# Minibinder interface with a Megamonas helix-turn-helix regulator

The target is a helix-turn-helix transcriptional regulator from Megamonas.

Target sequence: MSRLQVFILAELNVAQAFKKVRGITVKELADRIPIKSPVDTVYRNIKILIDEGFVEKGIKVGKSDSYYITEAGIVALKKEKN

Starting binder sequence: SSDEEQERMILAIARLIRRAKSDEEAIAVLEGILRELERLDAKSYEKTIAFIREALRVLREEVAEEAQ

Folding the sequences together gives this model.
């Protein structure tokens, strides 16, 4: 996983975004992760994490889609932190 | 209220849901907000109310599944 992908998963995990109703928008993720990255770059990495099964789309929050970390994503995150 | 105000309200409500200690607490908070907005002016808060109702639908479904 890239450094940015690890930061995305870590933020979803810390925020306890573990299911649809607790999803986080791309803009809020971009604001919260410790590496400054354009919203579009964060979004592209979220799509990769979805394709890998580590992130899923949550409920729509206003005009924006939200995202949450899966059990597989939590396992992958733990491997990166060791 | 304006679209921009409703977007800010929806984001704040999403944060309240994430901070709730349980699905039951999240439901109680959302129900309280829903009642207040409908009492004030349902038409002005239509998008915010729609978000709350969808969030409640998902939460209630999850609670019902756990009770089975």
């Amino acid at each position: 996983m890239s450094r940015l992908q690890v930061f995305i998963l870590a933020e979803l995990n810390v925020a306890q975004a573990f299911k649809k109703v607790r999803g986080i928008t791309v803009k809020e993720l971009a604001d919260r992760i410790p590496i400054k990255s354009p919203v579009d770059t964060v979004y592209r990495n979220i799509k990769i994490l979805i394709d890998e099964g580590f992130v899923e789309k949550g409920i729509k929050v206003g005009k924006s889609d939200s995202y949450y970390i899966t059990e597989a994503g939590i396992v992958a995150l733990k491997k990166e932190k060791n | 209220s304006s679209d921009e105000e409703q977007e800010r309200m929806i984001l704040a409500i999403a944060r309240l849901i994430r901070r709730a200690k349980s699905d039951e607490e999240a439901i109680a908070v959302l129900e309280g907000i829903l009642r207040e907005l409908e009492r004030l002016d349902a038409k002005s808060y239509e998008k915010t109310i729609a978000f709350i109702r969808e969030a409640l639908r998902v939460l209630r479904e999850e609670v019902a599944e756990e009770a089975q």

All structures here are computational predictions, and every effect on binding is calculated from the modelled interface rather than measured.

## Around target R22 and V21

The first variant carries A20S, in the binder loop after helix 1, where alanine makes a backbone hydrogen bond to target R22. The substitution is predicted to boost binding. Serine keeps that bond and also reaches R22 with its hydroxyl, which probably helps secure the loop. This variant becomes the reference, the design on which later variants are built and against which they are judged.

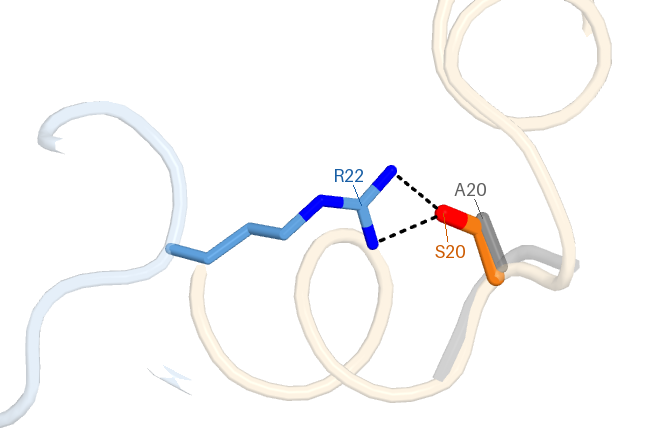
Binder A20S beside target R22, with the old side chain in gray, the new one in orange and the target in blue. Here and below, any dashes link polar atoms that lie close in one sampled model; a bond that most other predictions lack is treated as absent in the text.

E7S, D23P and F51Y span all three binder helices. In the reference, E7 rests on target G62 and hydrogen-bonds to the K63 backbone, D23 forms salt bridges with target K19 and R22, and F51 lies against target I59 and V61. Together the substitutions are predicted to diminish binding. Y51 adds contact with target K60, but S7 loses its hold and P23 only grazes target R22. The missing polar interactions are a plausible cause, though no single substitution can be blamed.

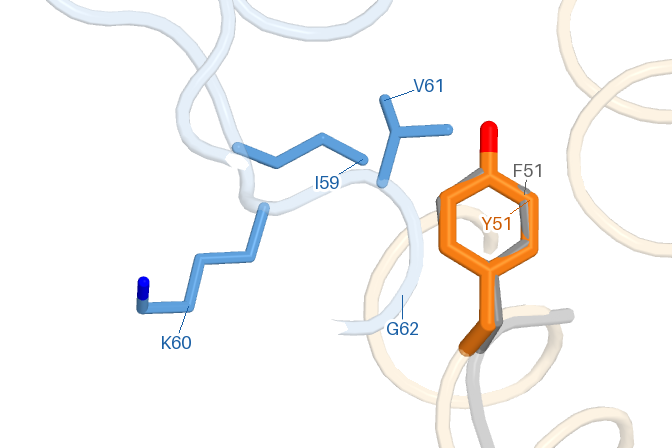
Binder F51Y with target I59, K60, V61 and G62.

V58Y replaces a helix 3 valine that touches target K20. Predicted binding is essentially unchanged. Tyrosine spreads across target K20, V21 and I59, but the wider contact brings no evident gain, and the reference keeps valine.

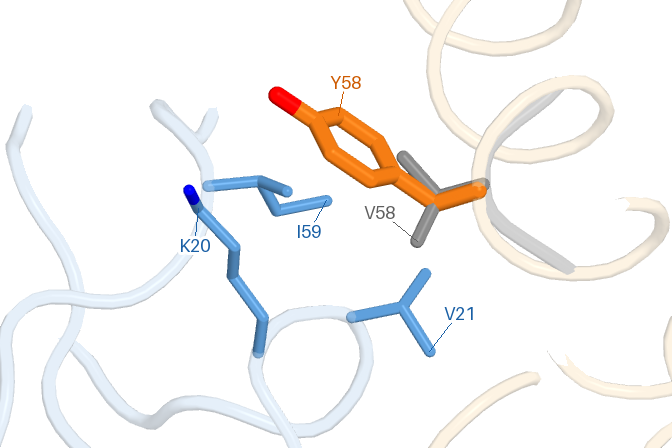
Binder V58Y with target K20, V21 and I59.

The next variant combines D23E, A55S and E66Y. Binder D23 pairs with target K19 and R22, while on helix 3, A55 brushes target V21 and I59 and E66 just reaches target K19. Binding is predicted to diminish sharply. E23 pairs only with K19, S55 remains marginal, and Y66 hydrogen-bonds to K19. Losing the R22 salt bridge may contribute, as may a lost bond from binder R18 to the target G23 backbone, but the causes cannot be separated.

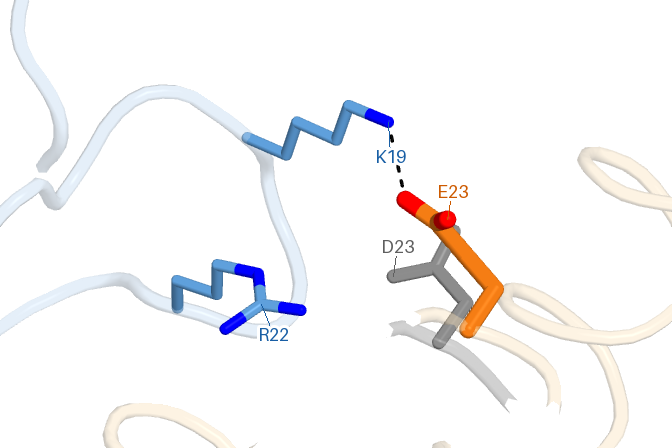
Binder D23E with target K19 and R22.

## Helices 1 and 3 along the target's I59–V61 strand

K47H changes a helix 3 lysine that has no lasting contact with the target. It is predicted to boost binding. Histidine also stays off the target, so its own contacts do not explain the result. The effect may be indirect: binder L11 now touches target E28, binder F51 reaches target K60, and binder R18 regains a backbone hydrogen bond to target R22. The reference now carries A20S and K47H.

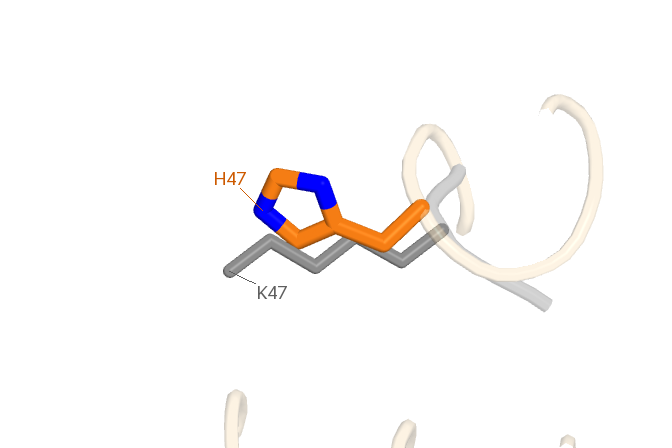
Binder K47H, with no target residue near enough to be drawn.

F51I exchanges the helix 3 ring that covers target I59, K60 and V61 for a branched aliphatic side chain. This is predicted to diminish binding greatly. The binder can no longer be placed reliably on the target, so there are no new contacts to interpret. Hydrophobicity alone seems insufficient here, and the strand may need the reach and flat face of a ring.

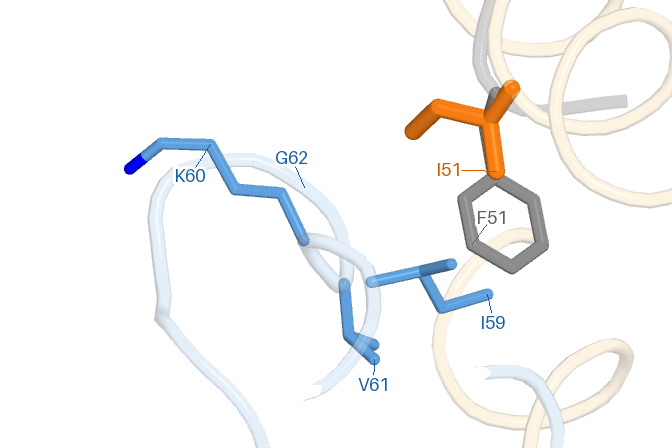
Binder F51I with target I59, K60, V61 and G62.

On helix 1, A14V enlarges an alanine that sits against target V61. Here the prediction is for strongly diminished binding. Valine still touches V61, but binder E7 loses its contacts with target G62 and K63. The extra bulk probably props the helix away from the target.

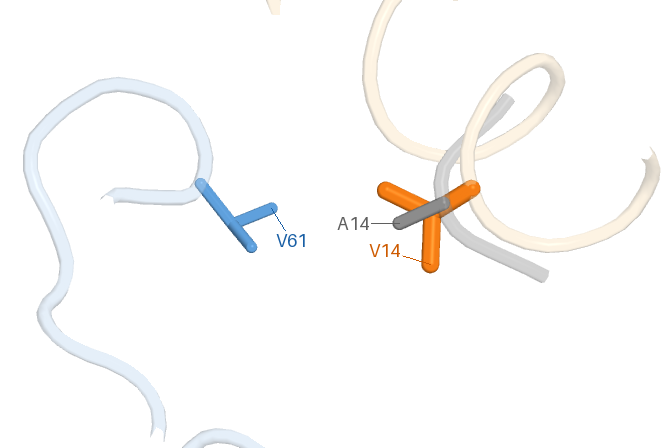
Binder A14V with target V61.

E7D, R19Q and V58H come together. Beforehand, binder E7 engages target G62 and K63, binder R19 has no stable partner on the target, and binder V58 touches target V21. The combination is predicted to diminish binding. H58 reaches target V21 and I59, while D7 and Q19 make no sustained contact. Aspartate may be too short to reach the target K63 backbone, although this variant does not isolate that effect.

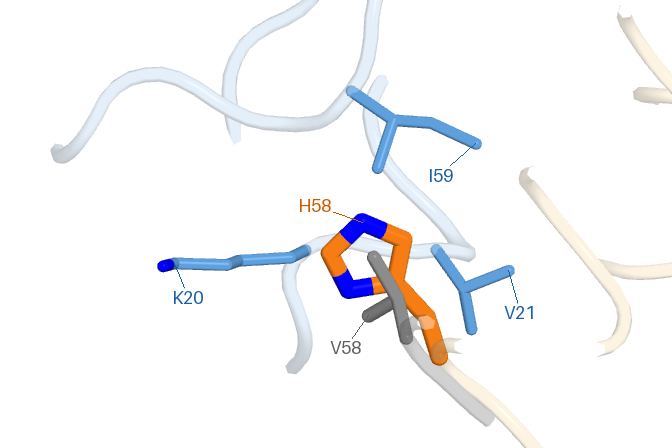
Binder V58H with target K20, V21 and I59.

## Target E28, K19 and the surrounding surface

R15I removes a helix 1 arginine that forms a salt bridge with target E28. Modelled binding stays about level, and the substitution is not kept. Isoleucine only skims E28, suggesting that the bridge contributes little, as is common for ion pairs exposed to water.

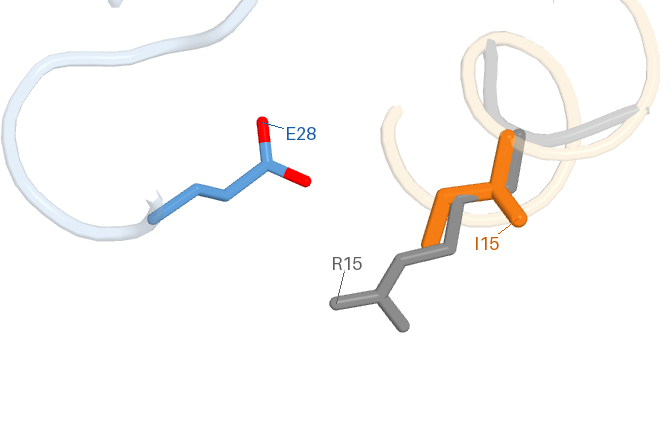
Binder R15I with target E28.

Near the end of helix 3, E66Q neutralizes a glutamate that pairs with target K19 in the current reference. It makes little difference to predicted binding. Glutamine hardly meets K19, so this salt bridge also looks dispensable. The reference stays as it is.

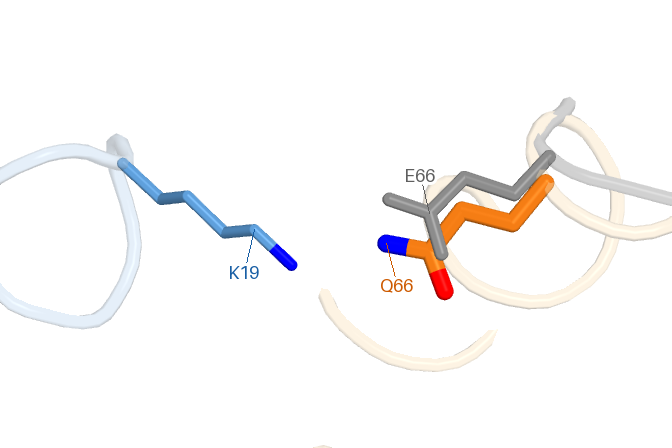
Binder E66Q with target K19.

Another variant joins E36R on helix 2 with T48V and F51Y on helix 3. Of the original residues, only F51 has steady contacts, with target I59, K60 and V61. Binding is predicted to remain much the same, and nothing is carried forward. Y51 preserves the ring's contacts, and R36 and V48 stay clear of the target. Binder E7 lets go of target G62 and K63 while binder E62 gains a salt bridge to target K19, changes that may offset each other.

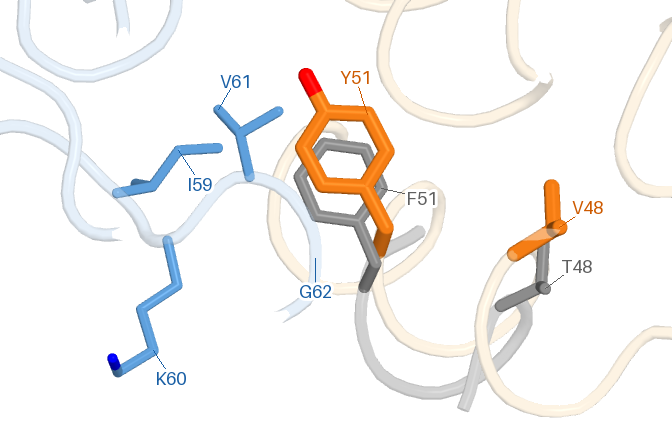
Binder F51Y and T48V with target I59, K60, V61 and G62.

R18E reverses a charge on helix 1. The arginine lies along target R22 and I24, makes backbone-mediated hydrogen bonds with target R22 and G23, and pairs with target E28. Predicted binding holds roughly steady. Glutamate gives up these interactions but forms a salt bridge with target R32, and binder E62 pairs with target K19. The new pairings may compensate for the losses. The reference retains arginine.

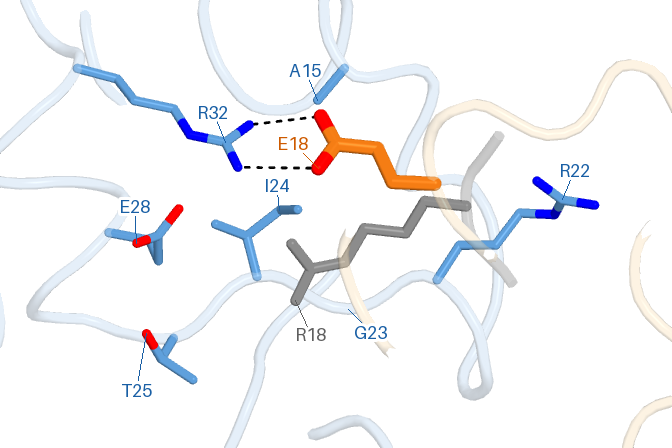
Binder R18E with nearby target residues, including R22, G23, I24, E28 and R32.

I10R, R18I and E62D alter that same arginine along with binder I10, which contacts target V61 and G62, and binder E62, which leans on target K19. The set is predicted to diminish binding severely. R10 loses target V61, I18 keeps only target R22, and binder E7 disengages, although D62 gains a salt bridge to K19. Replacing a hydrophobic partner of V61 with a charged one is a likely contributor, but it is not tested alone.

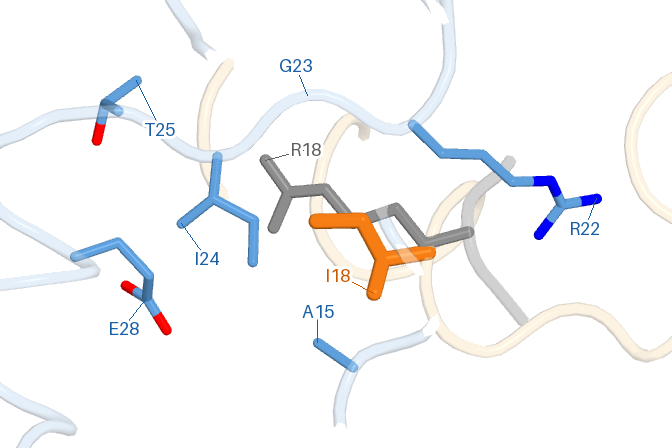
Binder R18I with nearby target residues, including R22, G23, I24 and E28.

## The surfaces around target V21 and V61

A55Y puts a large ring on helix 3, where alanine only lightly touches target V21 and I59. Binding is predicted to diminish steeply. Tyrosine contacts both and hydrogen-bonds to the V21 backbone, but helix 1 suffers: binder I17 loses target V21, binder L11 loses target E28, and binder R18 loses its bond to target G23. The ring appears to win its contacts by crowding out existing ones.

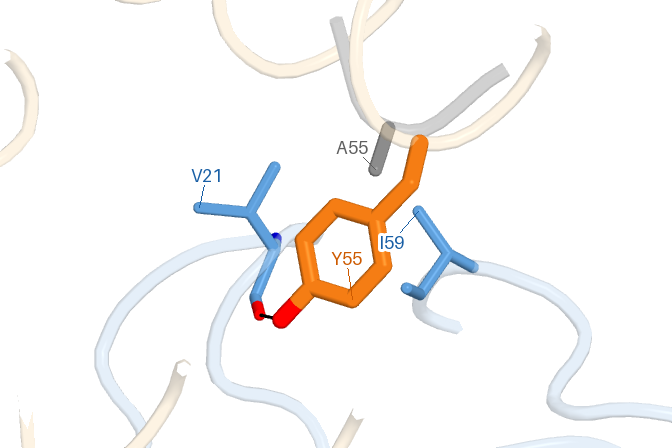
Binder A55Y with target V21 and I59.

I17A trims a helix 1 isoleucine that sits on target V21 and makes a backbone hydrogen bond to target R22. The smaller residue is predicted to diminish binding. The backbone bond survives, but the V21 contact disappears, as does the side-chain bond from binder S20 to R22. Isoleucine probably both covers V21 and helps position the neighboring binder loop.

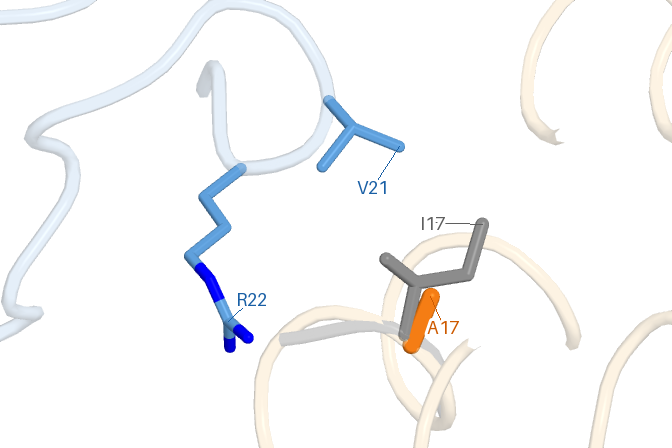
Binder I17A with target V21 and R22.

L11H, D23N and V58H place a substitution on each helix. In the reference, L11 touches target E28, D23 pairs with target K19 and R22, and V58 meets target V21. This variant is predicted to boost binding. H11 lies against target V61 and hydrogen-bonds to its backbone, N23 hydrogen-bonds to target R22, and H58 spans target V21 and I59. The salt bridges from binder positions 15, 23 and 66 are lost, so close packing and hydrogen bonding may matter more here than charge pairing. The credit belongs to the set, and all three substitutions enter the reference.

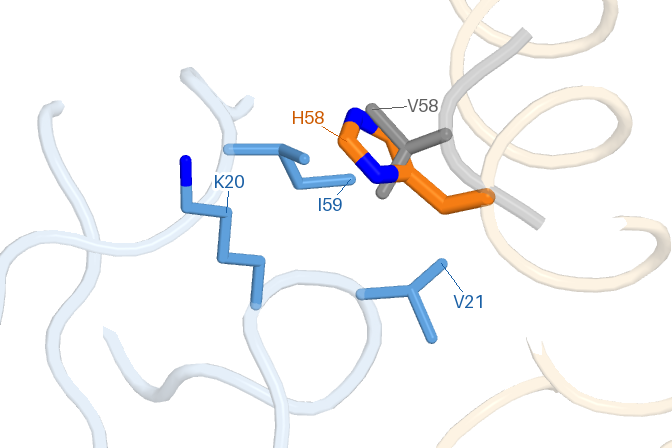
Binder V58H with target K20, V21 and I59.

F51Y now appears alone, at a point where the phenylalanine contacts target I59 and V61. No appreciable change in binding is predicted. Tyrosine covers the same residues, and binder E54 gains contact with I59. The ring seems to be what matters, with the hydroxyl simply tolerated. Phenylalanine stays in the reference.

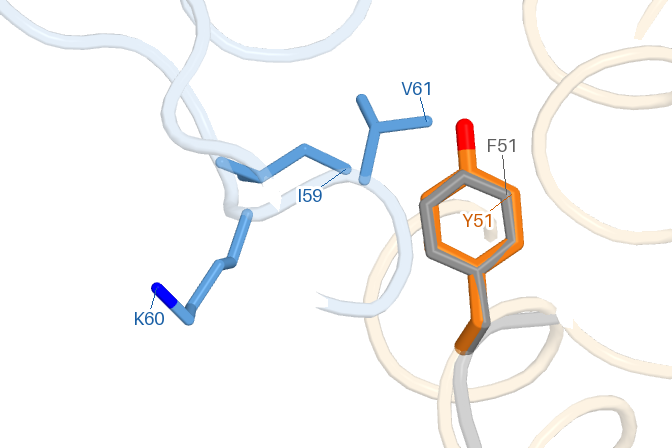
Binder F51Y with target I59, K60 and V61.

With E62F, an aromatic side chain replaces the helix 3 glutamate resting against target K19. The change is predicted to diminish binding. Phenylalanine keeps that contact and adds target V21, so lost packing is not the explanation. An acidic side chain may simply suit the neighboring lysine better.

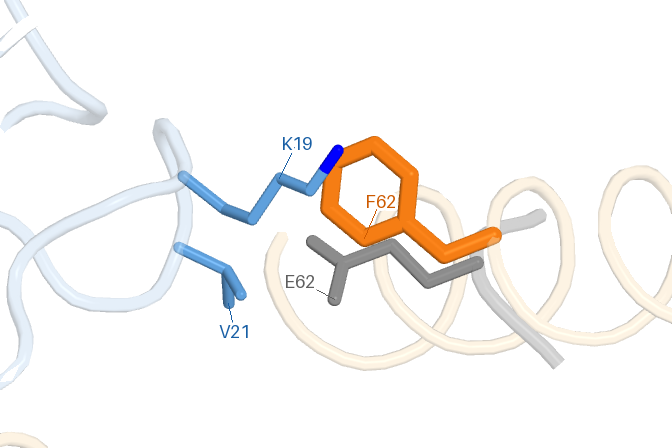
Binder E62F with target K19 and V21.

E7L, I10E and F51L all lie near the target's strand and the loop that follows it. Binder E7 touches target G62 and K63 and bonds to the K63 backbone, I10 covers target V61 and G62, and F51 covers target I59 and V61. Predicted binding diminishes greatly. L7 only grazes G62, E10 trades its packing for a hydrogen bond to the G62 backbone, and L51 scarcely reaches target I59 and K60. Binder H11 also loses its bond to V61. Uncovering V61 from both helices probably contributes, though the individual effects are unresolved.

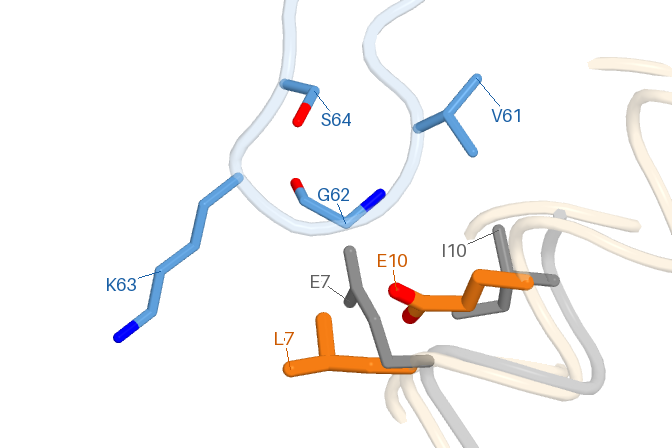
Binder E7L and I10E with target V61, G62, K63 and S64.

## The interface as a whole

The best design carries L11H, A20S, D23N, K47H and V58H. Together these are predicted to boost binding greatly over the starting design, and the interface is modelled with confidence.

Final binder sequence: SSDEEQERMIHAIARLIRRSKSNEEAIAVLEGILRELERLDAKSYEHTIAFIREALRHLREEVAEEAQ

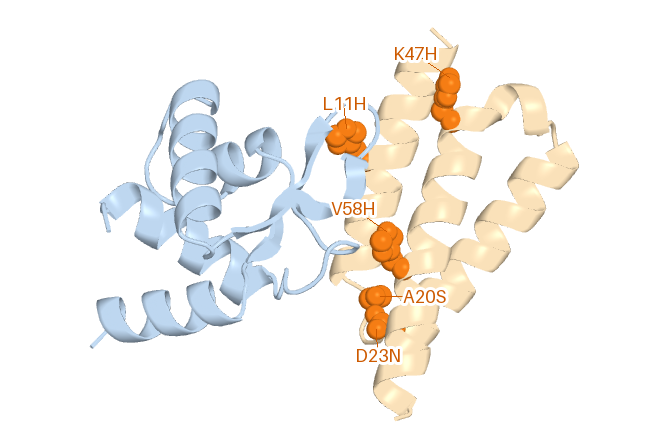
The final complex, with the target in pale blue, the binder in pale orange and the side chains that differ from the start as orange spheres.

The predictions favor a binder that fits closely around target V61 and V21. At V61 and neighboring I59, that means an aromatic ring at binder position 51, either F or Y, and a small alanine at 14. The best design also has a hydrophobic I10 there, with H11 and E7 hydrogen-bonding to the target backbone, although these positions are only varied in combinations. At target V21, the predictions favor a substantial hydrophobic side chain at binder position 17, accompanied in the best design by H58 and L59, with alanine at 55 leaving them room.

Around this core, target R22 is well served by hydrogen-bonding partners such as binder S20 and N23, and target K19 by glutamate rather than phenylalanine at binder position 62. Histidine at binder position 47 is favored despite making no steady contact. The salt bridges from binder positions 15 and 66 appear optional, and position 18 accepts either arginine or glutamate, each finding an oppositely charged target partner.

The predictions argue against a bulkier residue at binder position 14, a large ring at 55, trimming 17 to alanine and replacing the ring at 51 with an aliphatic chain. Combinations that put a charge at 10 also fare poorly. Added contacts are no guarantee of stronger predicted binding, particularly when they displace existing packing.